# Nanobody design against a DUF1330 domain-containing protein

The target is a DUF1330 domain-containing protein from Halobacteria: MTNEPNPDSIVRRKLLKAGAVIAGALGMLPSATASGRENETQTNETTQSEPAQSQKGYVIAVDGITDRDRFMNEYFPVAAETTVAHDGEALVISFDPTVLDGEWGHDLTVALEFPSVRAAKEWYADDALQEVREIRHETTAYSNLIVTSQYSPEDRA

The starting nanobody, numbered sequentially along its chain, is: QVQLVESGGGLVQAGGSLRLSCAASRSDVFLVTMGWYRQAPGKQRELVADIRMSGSTNYADSVKGRFTIARDNAKNTAYLQMNSLKPEDTAVYYCNAILLHPRGSELWGQGTQVTVSS

Co-folded model of the target and the binder:
């Protein structure tokens, strides 16, 4: 049995007028984060580095979708673009997961990874994403999002 | 693995038109941005146009008013309509896309030659 979402049902999406900034900024962001912070803080340049392996932040979301066309046409593109703009990545976008035990009745299950919990919170607060938040609420019977930290017992420097 | 498949180039007289297409090899992925870059002999690769999943577009100044980019998100396909072509538009045009994907998200097509003769 395939759990993969039906490609046609996922990909048929569109369009935001969200600012151009995103693609270019993402392509260029390395400069800001790479040059500035980690090395400059020096802390532990030596090594610890930081957290350099700082704990990722994970957004987990489940949705009961009542208007799939508006959700996928008006909300989802903004969510996808802003995710990339905040250095996030989608690990799971699933409309039809296999239930191994218990019940799982959500229309959409999402897992996103961000460089940190703070980055994920900044993503959720993004003005463009907030402008479409009411659309997400109007097109779902429920839409639950959480953010939580990566389990990283070895990252405690 | 996702690949970008390009088509639509060729030879055309100045003032003519061409339409480039770029399709992802899979429809079960989300491309946040699709677009074209071009590279003429001896020059650096430069952005021509891109379009976001939302429909927002960006154009190089040299092509504004002459080129139009569009996309069909359901087919993961982008189109570049090139009108009023000039010899200076002669280049290899490369499709580019950014995936919503864990790490390593930028894709490039193999390039298609556009030649505009006087």
């Amino acid at each position: 049995m395939t759990n993969e979402p039906n490609p046609d049902s996922i990909v048929r999406r569109k369009l935001l007028k969200a600012g151009a900034v995103i693609a270019g900024a993402l392509g260029m962001l390395p400069s800001a984060t790479a040059s500035g912070r980690e090395n400059e803080t020096q802390t532990n340049e030596t090594t610890q580095s930081e957290p350099a392996q700082s704990q990722k932040g994970y957004v987990i979301a489940v949705d009961g979708i009542t208007d799939r066309d508006r959700f996928m046409n008006e909300y989802f593109p903004v969510a996808a673009e802003t995710t990339v703009a905040h250095d996030g990545e989608a690990l799971v976008i699933s409309f039809d997961p296999t239930v191994l035990d218990g019940e799982w009745g959500h229309d959409l299950t999402v897992a996103l990874e961000f460089p940190s919990v703070r980055a994920a919170k900044e993503w959720y607060a993004d003005d463009a994403l907030q402008e479409v938040r009411e659309i997400r609420h109007e097109t779902t019977a429920y839409s639950n999002l959480i953010v939580t930290s990566q389990y990283s017992p070895e990252d405690r420097a | 693995q996702v690949q970008l498949v390009e088509s639509g180039g060729g030879l055309v007289q100045a003032g003519g038109s061409l339409r480039l297409s770029c399709a992802a090899s899979r429809s079960d992925v989300f491309l946040v941005t699709m677009g074209w870059y071009r590279q003429a002999p001896g020059k650096q690769r430069e952005l021509v146009a891109d379009i976001r999943m939302s429909g927002s577009t960006n154009y190089a100044d040299s092509v504004k008013g002459r080129f139009t980019i569009a996309r069909d998100n359901a087919k993961n396909t982008a189109y570049l309509q090139m009108n009023s072509l000039k010899p200076e538009d002669t280049a290899v045009y490369y499709c580019n896309a950014i995936l919503l994907h864990p790490r390593g998200s930028e894709l490039w097509g193999q390039g298609t030659q556009v030649t505009v003769s006087s």

All structures and binding outcomes here are computed predictions, with no experimental measurement behind them.

## Around the CDR loops

The variant with S27T in CDR1 and G55R in CDR2 shows a predicted loss of affinity. Neither position holds a steady contact with the target before or after. The pose shifts, but the contacts do not explain the loss, and the starting sequence remains the working design.

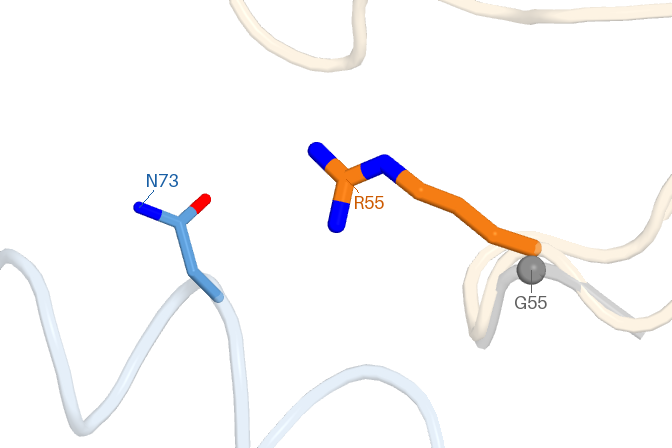
G55R near target N73, with the old binder laid onto the new pose, the old side chain gray, the new one orange and target residues blue. These views use one predicted model apiece and draw its polar contacts as dashes; a bond that most other predictions lack is treated as absent in the text.

The predicted affinity conferred by R52H trails that of the working design. In CDR2, R52 packs against target E81 and forms a salt bridge with it. The shorter, mostly neutral histidine does neither, only grazing target K14 in a different pose.

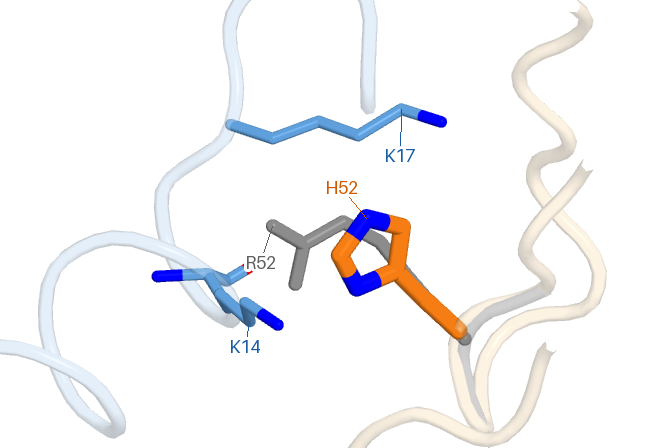
R52H with target K14 and K17, the old binder laid onto the new pose.

Consider R103V in CDR3, which lowers the modelled affinity. The arginine only brushes target E89, whereas valine packs against both E89 and target L15. The nanobody also adopts another pose, so extra packing at one residue need not mean a better fit overall.

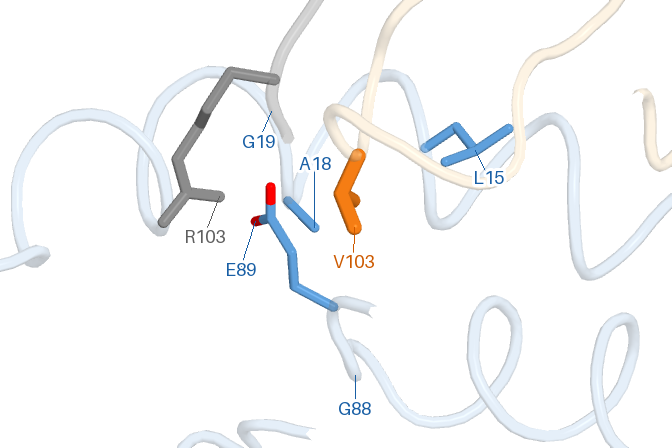
R103V with target L15, E89 and nearby residues, the old binder laid onto the new pose.

## The helix around target E81

M53L with S54I is predicted to impair binding. In CDR2, M53 lies against target F76, P77 and A80, and both its backbone and S54 hydrogen-bond to target E81. L53 keeps only F76 and P77, while I54 packs on target P77, V78 and E81 without those bonds. As the pose shifts, binder F30 reaches target F95, but binder V32 loses target A80, E81 and V84. Leaving the E81 carboxylate without these partners is a plausible cost.

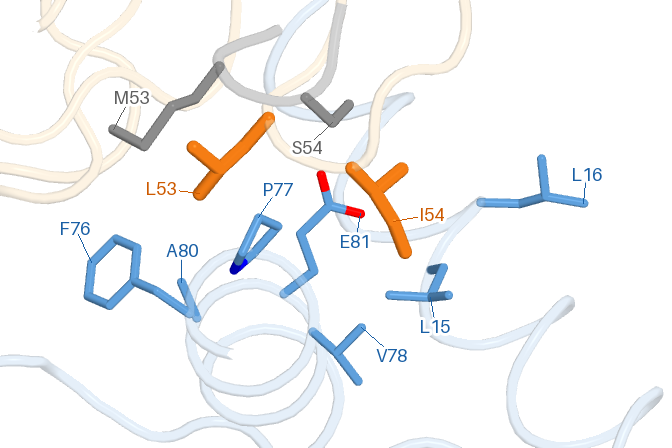
M53L and S54I with target F76, P77, V78, A80 and E81.

Owing to R52L, the modelled complex strengthens, and this variant becomes the working design. Leucine gives up the salt bridge but still packs on target E81, and now on target R12 too. In the shifted pose, R12 forms a salt bridge with binder D50 and hydrogen bonds with binder S56. Since histidine lost the E81 packing and leucine keeps it, packing may matter more than charge at position 52.

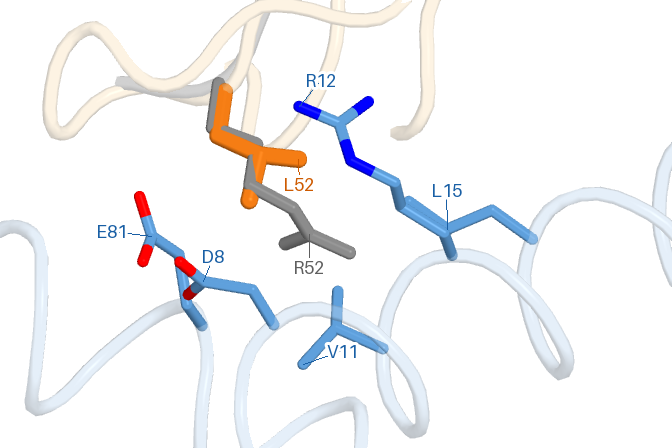
R52L with target R12, L15 and E81, the old binder laid onto the new pose.

Predicted binding with M53T and S56D worsens sharply. No reliable pose emerges, so the new contacts are unknown. The replacements shorten the methionine lying on the helix and put a charge on the serine that bonded to target R12; either could be responsible.

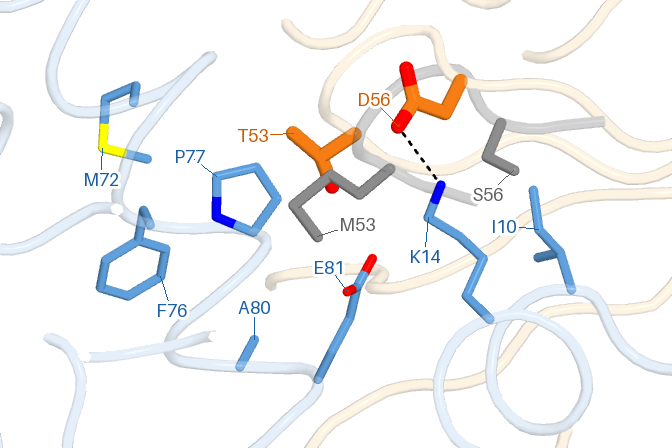
M53T and S56D with target K14, F76, P77, A80 and E81.

## CDR3, CDR1 and the helix edge

The H101F variant shows a large predicted loss of affinity, and the complex cannot be modelled with confidence. H101 in CDR3 makes only glancing contact with target A90, which does little to explain this. Its polar ring may help shape the loop in a way phenylalanine cannot.

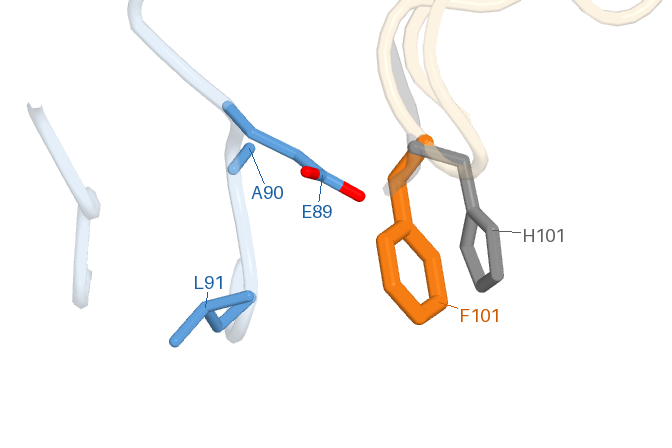
H101F with target E89, A90 and L91.

The computed affinity conferred by F30V and T33S falls far below that of the working design. In CDR1, F30 covers target M72, F76 and I93, and T33 packs on target L15. In a different pose, V30 keeps only F76 and I93, and S33 just skims target K14. Both side chains shrink, so lost nonpolar surface is a reasonable suspect.

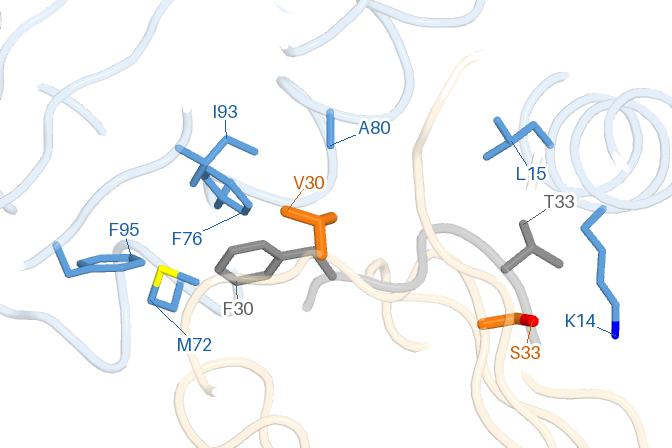
F30V and T33S with target K14, L15, M72, F76 and I93.

Consider S54V with I98L, a pair that lowers predicted affinity. Like isoleucine earlier, valine at 54 trades hydrogen bonds to target E81 for packing on P77, V78 and E81. In CDR3, position 98 loses target L15. The pose shifts, adding contacts with target M72, N73 and F95, while binder V32 and L52 leave E81. The repeated pattern suggests that position 54 needs its hydroxyl, though it never changes alone.

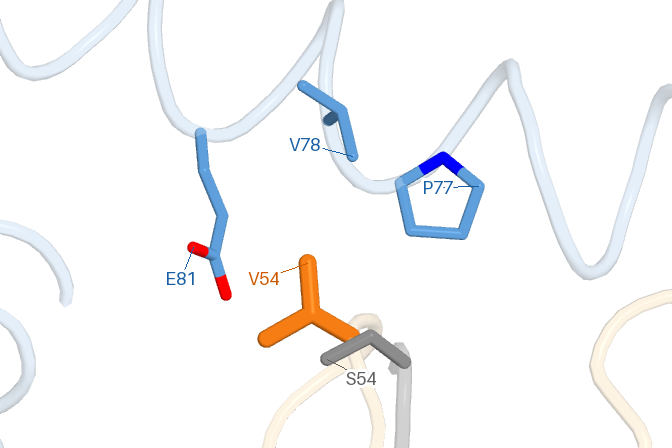
S54V with target P77, V78 and E81.

## Target R12 and the L91 region

D50T with S56T is predicted to make little difference to binding, so the working design stays. In a shifted pose, the D50 salt bridge and S56 hydrogen bonds to target R12 disappear, as does packing by binder N58. This polar network appears dispensable, perhaps because water serves those groups about as well.

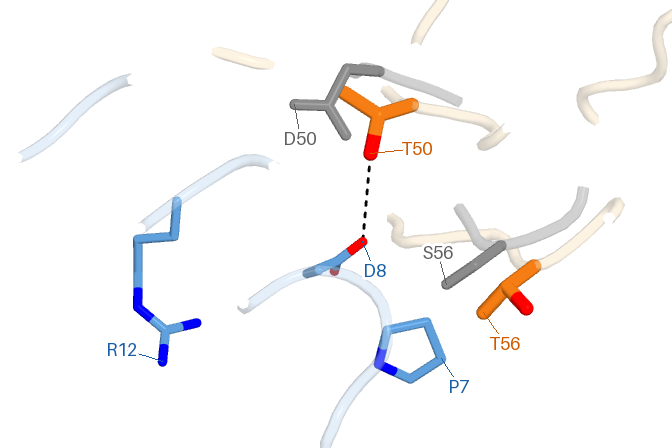
D50T and S56T with target P7, D8 and R12.

With P102R, the modelled complex stays about as strong as before, and the replacement is not kept. Proline and arginine both pack on target L91, suggesting that this CDR3 position tolerates very different side chains.

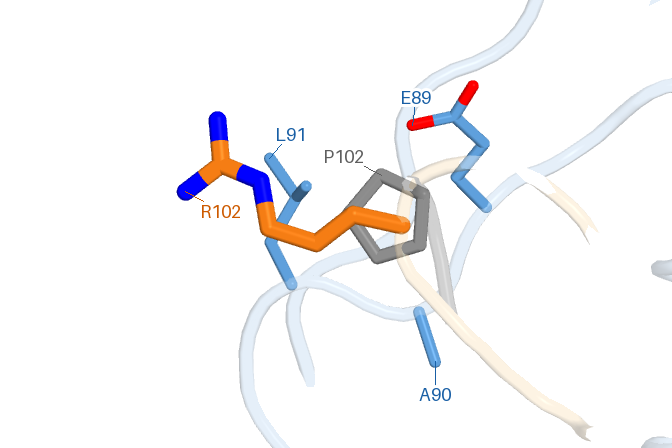
P102R with target E89, A90 and L91.

## The surface around target A80

Predicted binding with V32R and L100R worsens greatly, leaving no dependable pose. V32 in CDR1 rests on target A80, E81 and V84, and L100 in CDR3 on target A80, A90 and I93. This largely nonpolar surface probably cannot accommodate long, charged side chains, although the pair does not show which arginine costs more.

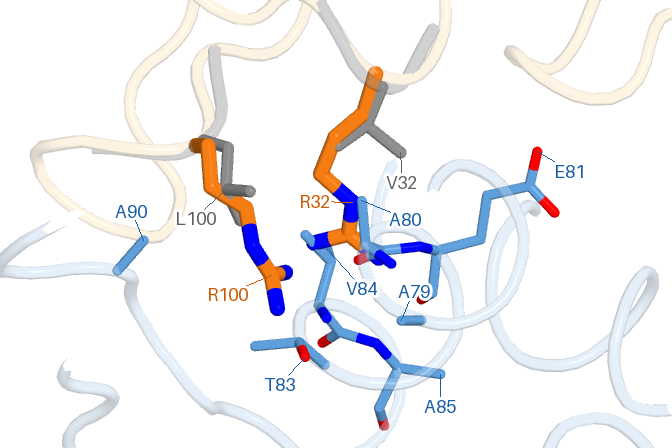
V32R and L100R with target A80, E81, V84 and A90, the variant laid onto the earlier design's pose.

The M53V variant shows a large predicted loss of affinity, again without a trustworthy pose. Here position 53 changes alone, so the loss belongs to it. Methionine's flexible, unbranched chain spans target F76, P77 and A80. Valine is short and branched, and its likely poor fit would also account for the results with threonine and, more mildly, leucine.

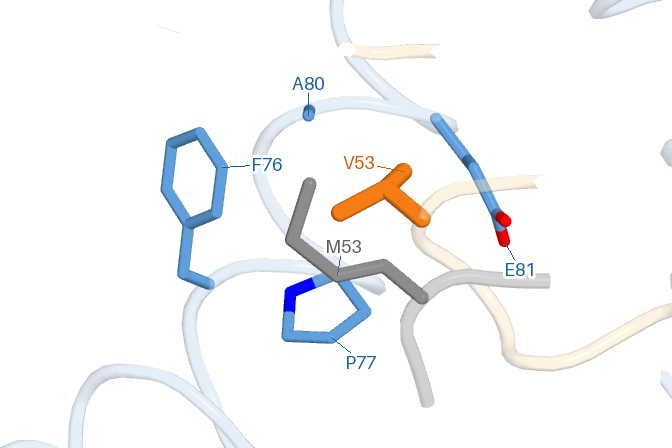
M53V with target F76, P77, A80 and E81.

## CDR1 and the strand at target E89

The predicted affinity conferred by F30Y and T33K exceeds that of the working design, and both are carried forward. Y30 keeps an aromatic ring on target F76 and I93 but loses M72, while K33 gives up target L15 and only grazes L16. Elsewhere, binder H101 gains hydrogen bonds to target E89 and the A90 backbone, although binder R103 approaches the like-charged target K56. The H101 bonds may explain the gain, which cannot be assigned to either replacement alone.

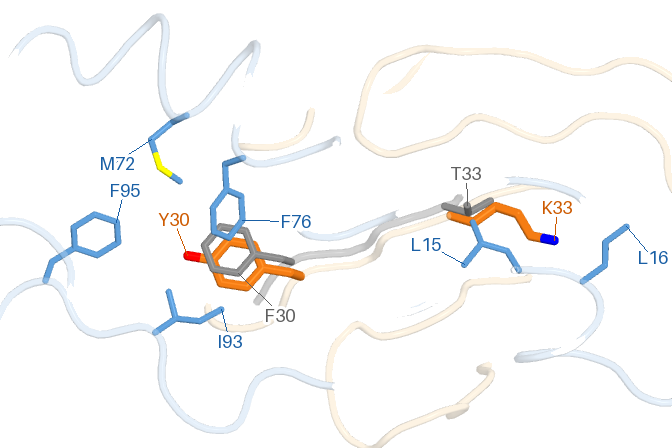
F30Y and T33K with target L15, L16, M72, F76 and I93.

Consider D50S with P102N, which raises modelled affinity and gives the new working design. Target R12 loses its contacts with binder positions 50, 56 and 58, again suggesting they are expendable. P102 only brushed target E89, whereas N102 hydrogen-bonds to it through its backbone. Proline has no amide hydrogen to donate, so removing it may help, though D50S could also contribute.

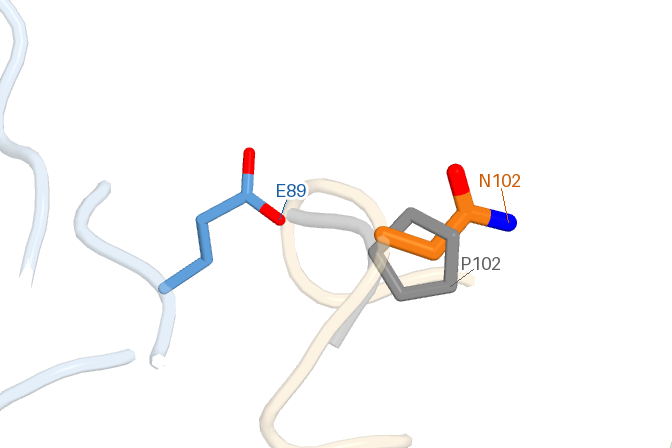
P102N with target E89.

N102G with R103K is predicted to leave binding about the same, and neither is kept. The pose shifts, yet both positions retain their backbone hydrogen bonds to target E89, and lysine adds packing there. This fits a contact that depends mainly on the main chain.

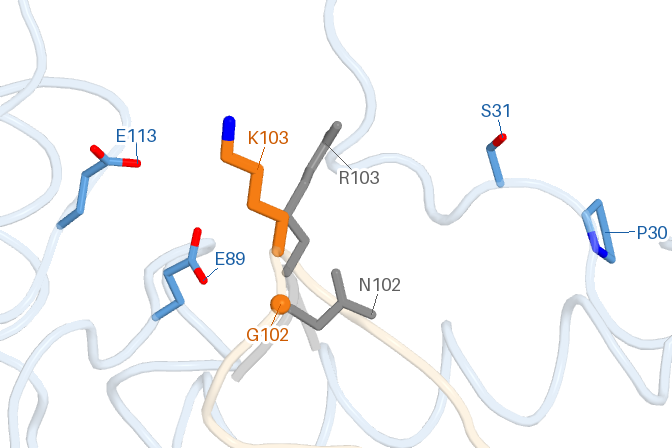
N102G and R103K with target P30, S31, E89 and E113.

## What the target wants from a binder

The best design carries F30Y, T33K, D50S, R52L and P102N. It is predicted to bind far better than the starting nanobody, with a confidently modelled interface.

Its sequence is: QVQLVESGGGLVQAGGSLRLSCAASRSDVYLVKMGWYRQAPGKQRELVASILMSGSTNYADSVKGRFTIARDNAKNTAYLQMNSLKPEDTAVYYCNAILLHNRGSELWGQGTQVTVSS

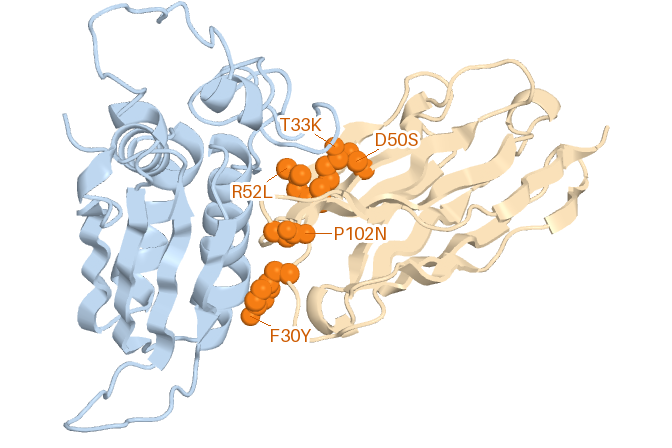
The whole final complex, with the target pale blue, the binder pale orange and side chains that differ from the start as orange spheres.

The predictions favor nonpolar coverage of the target's helix and neighboring strand: an aromatic residue at binder position 30 against F76 and I93, methionine at 53 across F76, P77 and A80, and V32 and L100 around A80. Leucine suits position 52, where it ends up against target L15 and E81.

They also favor hydrogen-bond donors for the target's glutamates: S54 and the M53 backbone for E81, and the backbone of binder positions 102 and 103 for E89. Histidine is preferred to phenylalanine at 101, while the polar contacts with target R12 appear optional.

The clearest predicted penalties come from valine at 53 and phenylalanine at 101, followed by histidine at 52 and valine at 103. Paired replacements also argue against shrinking 30 and 33 together, making 54 hydrophobic, or placing arginines at 32 and 100.